The starting design is a nanobody that sits against a helical face of an acyl carrier protein from Actinomycetes, using mainly CDR2 and CDR3. Nothing here was measured: every structure and every effect on binding is a computational prediction.

Target: MTQMNDNAPATRTLREEELTARVKDTVIAVLELDISREQLTEDTSLYSSFLGMDSMTLLHLLVTLEQEFGIEIDDEDVMNAEMKKVGSLIDLVGRLVVRDGAR

Starting nanobody: QVQLVESGGGLVQAGGSLRLSCAVSGRISRNLLVGWFRQAPGKEREFVAGIAWRLGFTYVADSAKGRFTISRDNAKNSVYLQMDSLKPEDTALYYCAAADASSIFNIEDPSKWDYWGQGTQVTVSS

Predicted structure:
């Protein structure tokens, strides 16, 4: 019910929504999930049995995200991000896009 | 163009240990996946273990879980397979192999691996 009518400039908000959508679409595609982007909420645990995540699938997801966004994800980035949920992954990609000057 | 050279094979009694090494040279991409396969006479190549060069993720086949450990040393451009509690059925020619992690969906399928070493023999006597 809370209305948020004093948000950041539209350009920043649109960029955040676009990045979120791109990350979610990548997760859905790599994991071959039969769900919509809206059904993959940011609170979804990356390690839930629903996602079917194993170490090879996670590796493939991270490599695909690097290609999608033009970023570099090293093992320290993964460890420091506390990769618990979809929202954590979105936050990681957003930070690395800024750090690496990517889009 | 990745080149792979295995070493560390030999003859060992059951229950013993060996450490295989794979020296990796050439163009090492960010997406390099390095793994070990083995082939006993008359059998197909069997996946043993793999490791992502950059991210360090590992995968170990069910037959080797708890007994074999894969690791890497980036400073020496090497991947290691520590084999403990060896059994006669572990006798095989062991190959180091490499692939691009971004394109591999079935790590256990040898046809998906692009580069192969010459192999090192492991023989486990009872």
């Amino acid at each position: 019910m809370t209305q948020m009518n004093d948000n950041a400039p539209a350009t920043r908000t649109l960029r955040e929504e676009e990045l979120t959508a791109r990350v979610k679409d990548t997760v859905i595609a790599v994991l071959e999930l039969d769900i919509s982007r809206e059904q993959l909420t940011e609170d979804t645990s990356l390690y839930s049995s629903f996602l079917g995540m194993d170490s090879m699938t996670l590796l493939h997801l991270l490599v695909t995200l690097e290609q999608e966004f033009g970023i570099e994800i090293d093992d320290e980035d993964v460890m420091n991000a506390e990769m618990k949920k979809v929202g954590s992954l979105i936050d990681l990609v957003g930070r690395l896009v800024v750090r690496d000057g990517a889009r | 163009q990745v080149q792979l050279v295995e070493s560390g094979g030999g003859l060992v009694q059951a229950g013993g240990s060996l450490r295989l090494s794979c020296a990796v040279s050439g163009r090492i991409s960010r997406n390099l996946l390095v793994g070990w396969f083995r082939q006993a006479p008359g059998k197909e190549r069997e996946f043993v273990a793999g490791i992502a060069w950059r991210l360090g993720f590992t995968y170990v086949a069910d037959s080797a879980k708890g007994r074999f450990t894969i690791s890497r040393d980036n400073a020496k451009n090497s991947v290691y397979l520590q084999m403990d509690s060896l059994k006669p059925e572990d006798t095989a020619l062991y190959y180091c192999a490499a692939a691009d992690a971004s394109s591999i969906f079935n790590i256990e399928d040898p046809s998906k691996w692009d580069y192969w070493g010459q192999g090192t023999q492991v023989t486990v006597s009872s």

Residues are numbered sequentially along each chain, not by an antibody scheme. From CDR2, Ala52, Leu55, Phe57 and Tyr59 cover a hydrophobic patch formed by the target's Met56, Leu58, Leu59 and Leu62. From CDR3, Ala101, Phe105 and Ile107 rest on target Leu59, His60 and Met56, respectively. Three arginines meet an acidic edge of the target: Arg30 in CDR1 pairs with Glu66, Glu72 and Asp74, Arg54 in CDR2 with Glu66, and framework Arg72 with Asp75.

Each step makes substitutions in the best nanobody so far, called the reference, and is compared with it.

The first step, Phe57Trp + Phe105Asn, scores below the starting design. Phe57 lay on target Leu58, Leu59 and Leu62, and Phe105 on target His60. The variant cannot be placed reliably, so its contacts are unknown. Either extra bulk at 57 or the loss of a ring at 105 could be responsible.

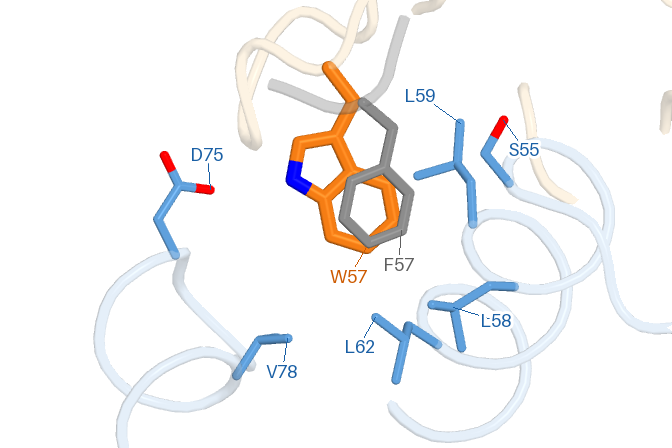
Phe57Trp near target Leu58, Leu59 and Leu62, with the old side chain in gray, the new one in orange and target residues in blue. The close-ups each come from a single predicted structure, whose polar contacts are dashed; the text goes by what most predictions agree on, which may be fewer bonds.

With Ala52Ile, predicted binding is weaker. The alanine's methyl group touched target Leu59, and with isoleucine the binding position becomes uncertain. Although isoleucine matches leucine chemically, there may be no room for it.

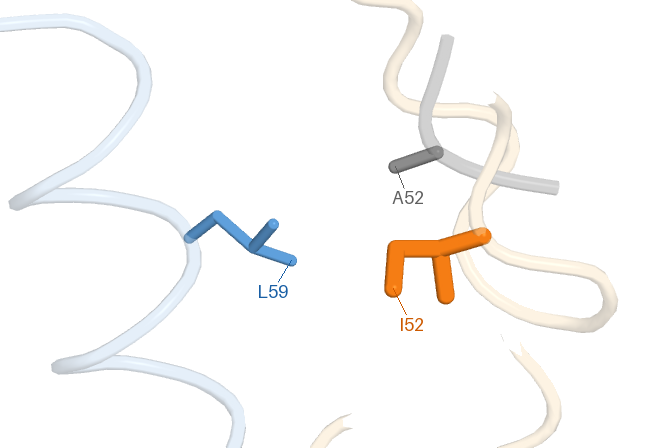
Ala52Ile beside target Leu59.

Arg30Ser + Arg54Val + Ile107Glu scores far below the reference. It removes two arginines from the acidic edge and puts a charge where isoleucine touched target Met56. No dependable model of the complex results, and the three effects cannot be separated.

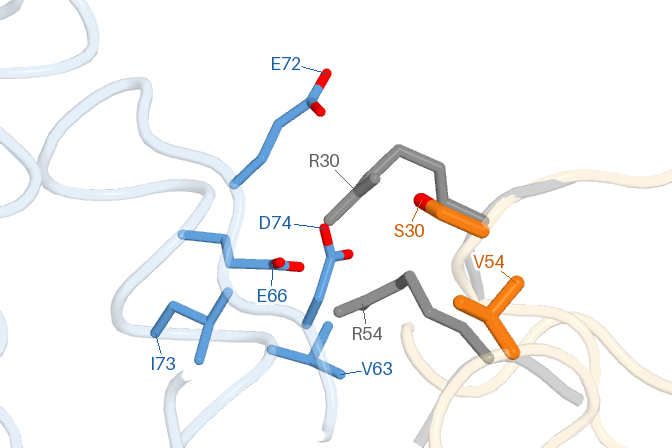
Arg30Ser and Arg54Val near target Glu66, Glu72 and Asp74, with the variant laid onto the earlier design's pose.

Predicted binding is much weaker for Arg54Pro + Ile107Phe. Proline cannot reproduce the arginine's salt bridge to target Glu66 or its hydrogen bond to the Ile73 backbone, and it constrains the loop. Phenylalanine may also crowd target Met56. These remain guesses, since the placement is again uncertain.

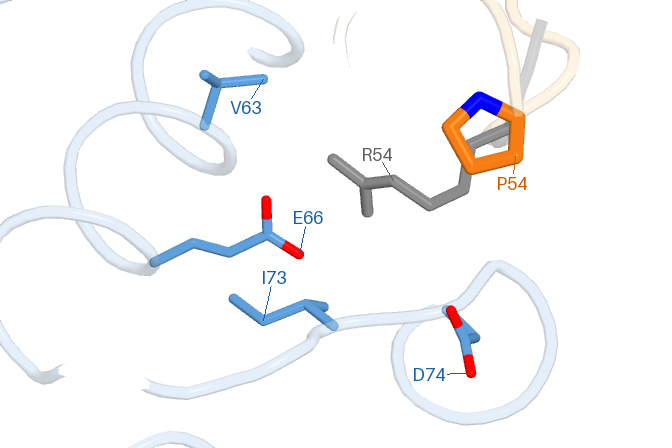
Arg54Pro near target Glu66, Ile73 and Asp74, with the variant superimposed on the earlier design's pose.

Leu55Met + Ala101Val + Ser102Leu scores far above the starting design and becomes the reference. Leu55 touched target Leu62, Asp74 and Asp75, whereas Met55 lies along Leu59, Leu62, Val63, Glu66 and Ile73. Val101 keeps the contact with target Leu59 and adds a backbone hydrogen bond to His60. Ser102 only grazed the target, but Leu102 rests on its His60 and Val63.

Nearby, the binder's Phe57 reaches target Val78, and Tyr59 gains contact with Leu59 and a hydrogen bond to the Ser55 backbone. Fuller coverage of nonpolar surface is a plausible explanation, though this step cannot divide the credit.

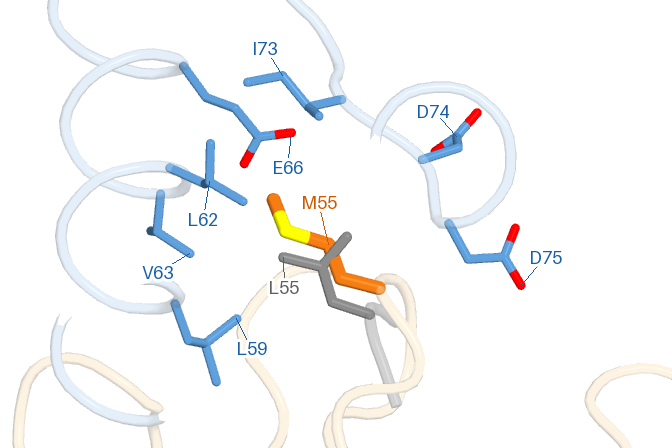
Leu55Met among target Leu59, Leu62, Val63, Glu66 and Ile73.

The reversal Met55Leu scores about level with the reference, so methionine stays. Leucine keeps target Leu59, Leu62 and Ile73 and trades Val63 and Glu66 for Asp74, while the binder's Phe57 loses Val78. Either side chain serves here, which suggests that the previous gain came mostly from the CDR3 pair.

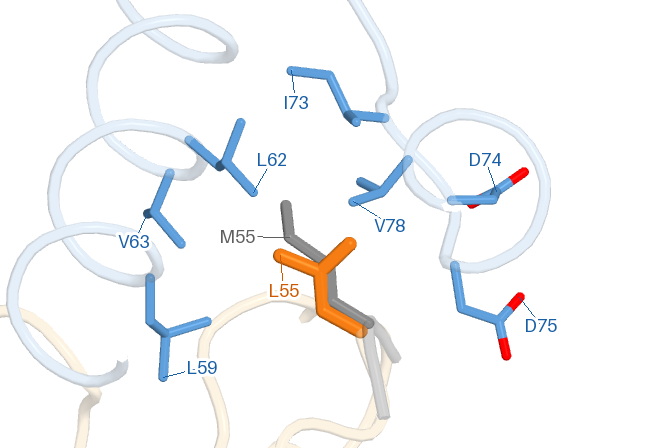
Met55Leu near target Leu59, Leu62, Ile73 and Asp74.

Gly56His weakens predicted binding. The glycine hardly met target Asp75, and histidine makes a backbone hydrogen bond to it. However, the neighboring Phe57 leaves target Leu58, Leu62 and Val78 and touches Met56 instead. Glycine may permit a loop shape that seats this ring, which seems to be worth more than the new bond.

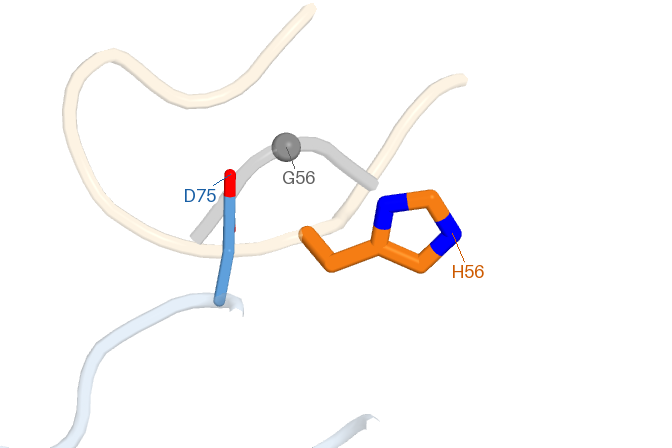
Gly56His next to target Asp75.

Phe57Leu scores below the reference. Leucine still touches target Leu58 and Leu59 but no longer reaches Leu62 or Val78, and the binder's Leu102 slips off His60. The site appears to need the ring's size and shape as well as its hydrophobicity.

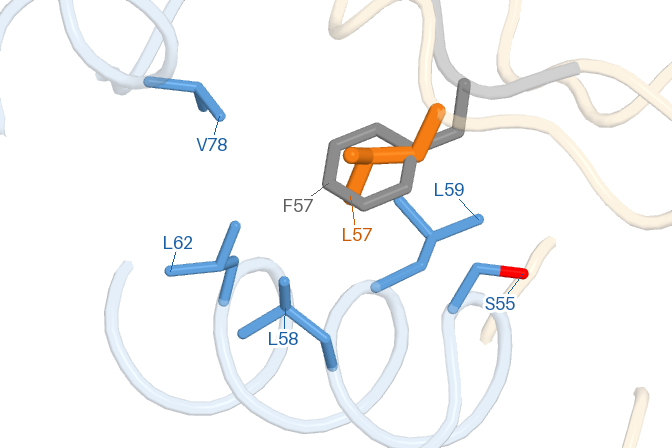
Phe57Leu with target Leu58, Leu59, Leu62 and Val78.

For Tyr59Phe + Lys112Glu, predicted binding is stronger, and both substitutions enter the reference. Phenylalanine gives up the hydrogen bond to the target's Ser55 backbone but stays against Ser55, Met56 and Leu59. Binder position 112, in CDR3, has no lasting target contact before or after. The contacts do not explain the gain, and neither substitution is tested alone.

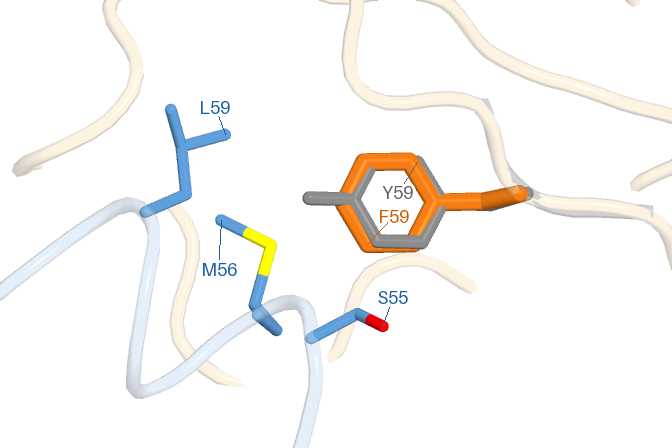
Tyr59Phe against target Ser55, Met56 and Leu59.

Leu33Arg, in CDR1, scores far below the reference. The leucine only brushed target Met56, and arginine finds no steady partner. The losses appear elsewhere: the binder's Leu102 and Phe105 both leave target His60, and Arg54 loses a backbone hydrogen bond with Asp75. Leu33 may support the binding loops in a way that a long, charged side chain cannot.

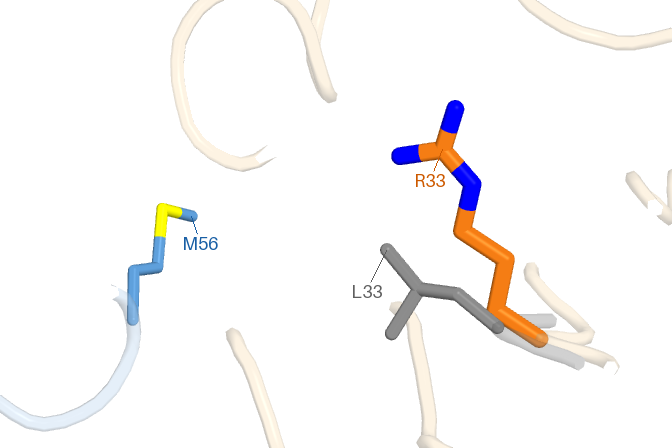
Leu33Arg near target Met56.

Arg54Thr strengthens predicted binding and is carried forward. Threonine gives up the salt bridge to target Glu66 and the hydrogen bond to the Ile73 backbone, but keeps the backbone-to-backbone bond with Asp75. The binder's Arg30 takes over the Ile73 bond and recovers the Asp74 salt bridge it had at the start, while Met55 reaches target Val78. The two arginines may have been competing for the same stretch of the target.

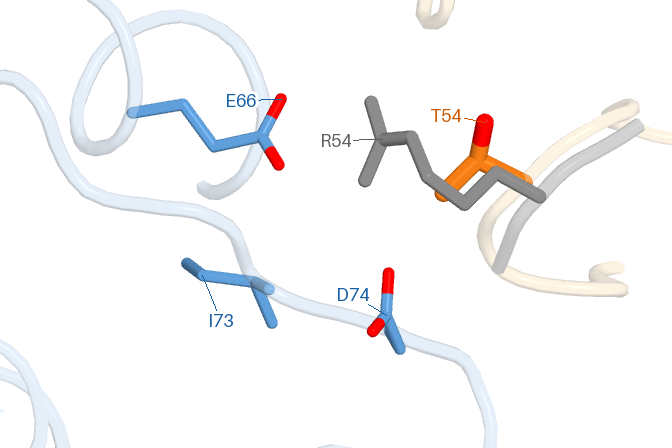
Arg54Thr near target Glu66, Ile73 and Asp74.

Thr54Arg + Phe59Tyr + Leu102Arg gives much weaker predicted binding. The restored Arg54 only skims the acidic edge, and the contacts just gained by Arg30 and Met55 disappear. Tyr59 regains its hydrogen bond to the target's Ser55 backbone, while Arg102 holds target Val63 but loses His60. The change at 54 probably contributes, given the previous step, but may not account for the whole drop.

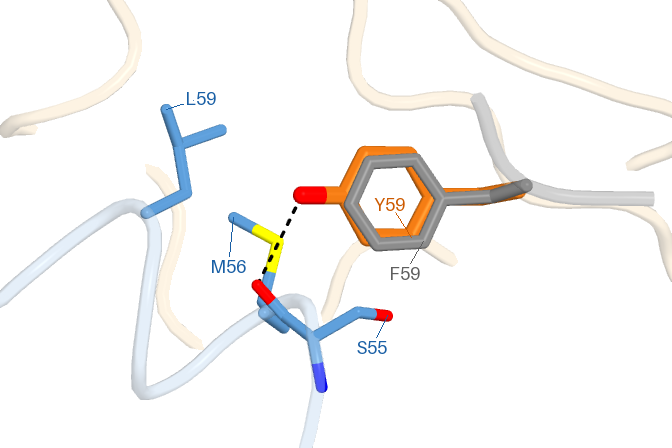
Phe59Tyr beside target Ser55, Met56 and Leu59.

Ala52Trp scores far below the reference. Tryptophan extends the alanine's contact with target Leu59 to Leu62 and Val63, but the binder's Met55 moves off Leu59 toward Asp74 and Asp75. Arg30 loses its salt bridge to target Asp74, and Thr54 its backbone bond with Asp75. As with isoleucine, the likely problem is space: a large residue can add contacts while displacing its neighbors.

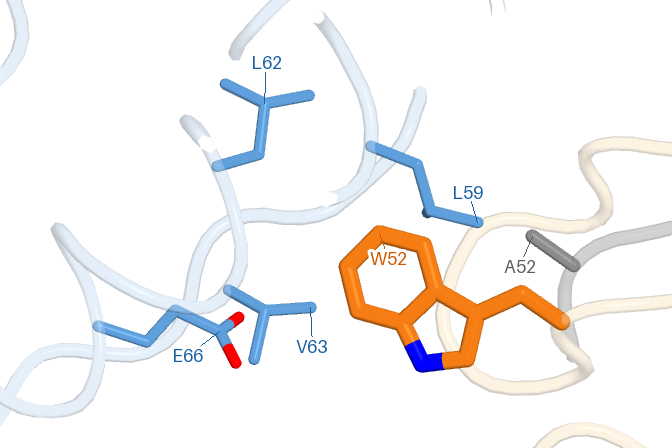
Ala52Trp against target Leu59, Leu62 and Val63.

Predicted binding is weaker with Thr54Asn + Leu102Val + Phe105Leu. Asparagine preserves the backbone bond with target Asp75, although the binder's Met55 loses Val78. The shorter Val102 scarcely reaches target His60 and Val63, and Leu105 loses the contact that phenylalanine made with His60. Thinner coverage of the histidine is a likely cause, though no substitution is isolated.

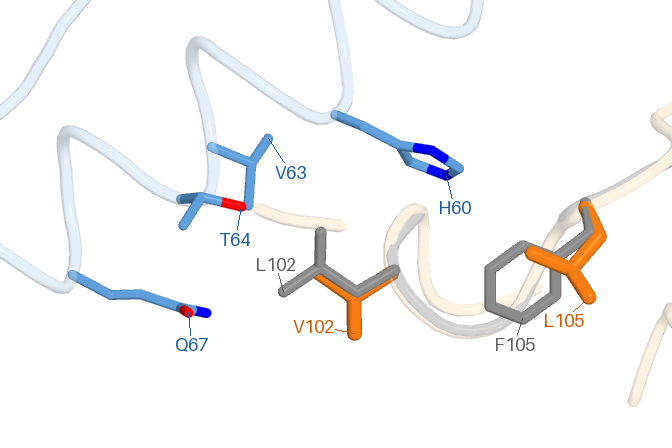
Leu102Val and Phe105Leu near target His60 and Val63.

Thr54Tyr + Met55Tyr scores far below the reference. Tyr54 exchanges the backbone bond with target Asp75 for a hydrogen bond to Asp74. Tyr55 hydrogen-bonds to target Glu66 and the Ile73 backbone, but loses methionine's contacts with Val63 and Val78. The salt bridges from binder Arg30 to Asp74 and from binder Arg72 to Asp75 also break, so the two rings may be crowding the acidic edge.

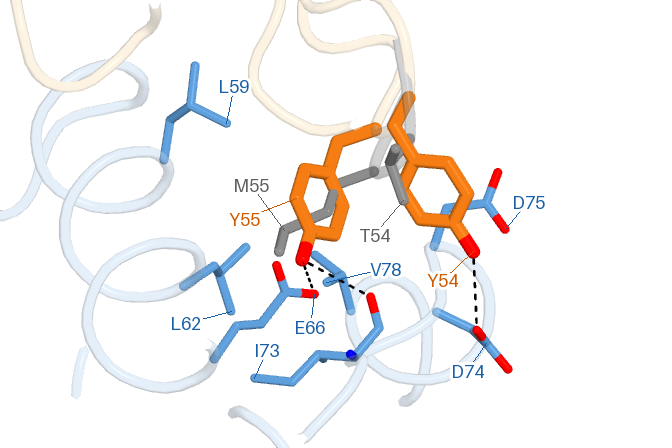
Thr54Tyr and Met55Tyr near target Glu66, Ile73, Asp74 and Asp75.

Met55Leu + Phe59Tyr + Leu102Arg yields weaker predicted binding. Leu55 no longer touches target Val63, Glu66 or Val78, Tyr59 again bonds to the Ser55 backbone, and Arg102 again misses His60. The binder's Phe57 also loses target Leu62 and Val78, and Thr54 its bond with Asp75. Because Met55Leu alone was neutral in an earlier reference, suspicion falls on the other two substitutions.

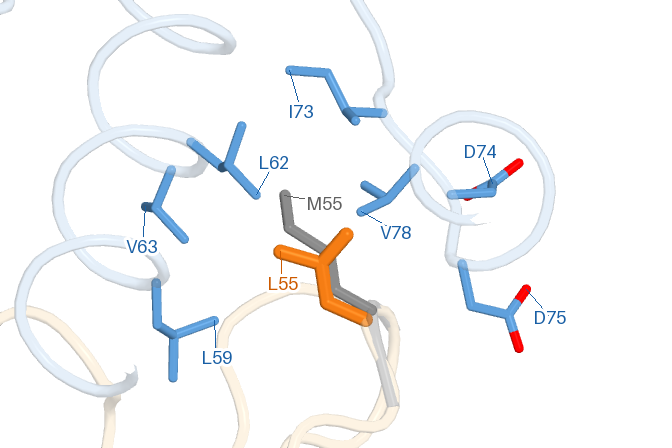
Met55Leu among target Leu59, Leu62, Ile73 and Asp74.

The best design overall carries Arg54Thr + Leu55Met + Tyr59Phe + Ala101Val + Ser102Leu + Lys112Glu. It scores far above the starting nanobody, and its interface is predicted with confidence.

Final nanobody: QVQLVESGGGLVQAGGSLRLSCAVSGRISRNLLVGWFRQAPGKEREFVAGIAWTMGFTFVADSAKGRFTISRDNAKNSVYLQMDSLKPEDTALYYCAAADVLSIFNIEDPSEWDYWGQGTQVTVSS

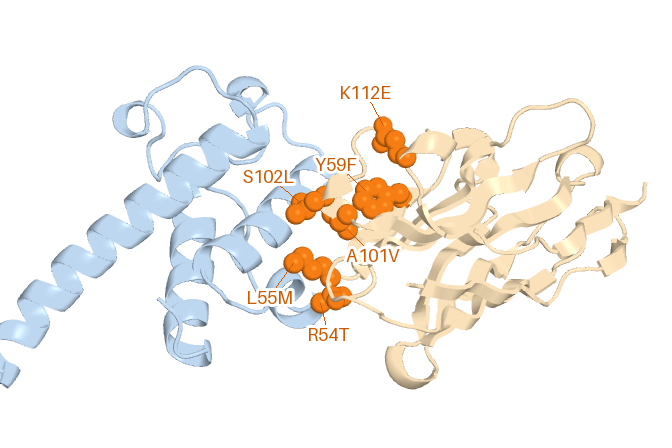
The final complex, with the target in pale blue, the binder in pale orange and side chains that differ from the start as orange spheres.

Against this target, the predictions favor close hydrophobic coverage of the helical face around its Leu59, Leu62 and Val63. The binder supplies this with phenylalanine at 57, methionine or leucine at 55, and a ring at 59, where phenylalanine works without a hydroxyl. Around target His60, the favored combination is Val101, Leu102 and Phe105, with backbone hydrogen bonds from Val101 and Ile104. The acidic edge is served by the binder's Arg30 and Arg72, with threonine preferred to another arginine at 54.

The predictions argue against bulk at binder position 52, histidine for Gly56, leucine for Phe57, arginine for Leu33, and paired tyrosines at 54 and 55. Variants that loosen the cover over target His60 also fare poorly. A new contact is worth judging by what it costs the neighboring residues.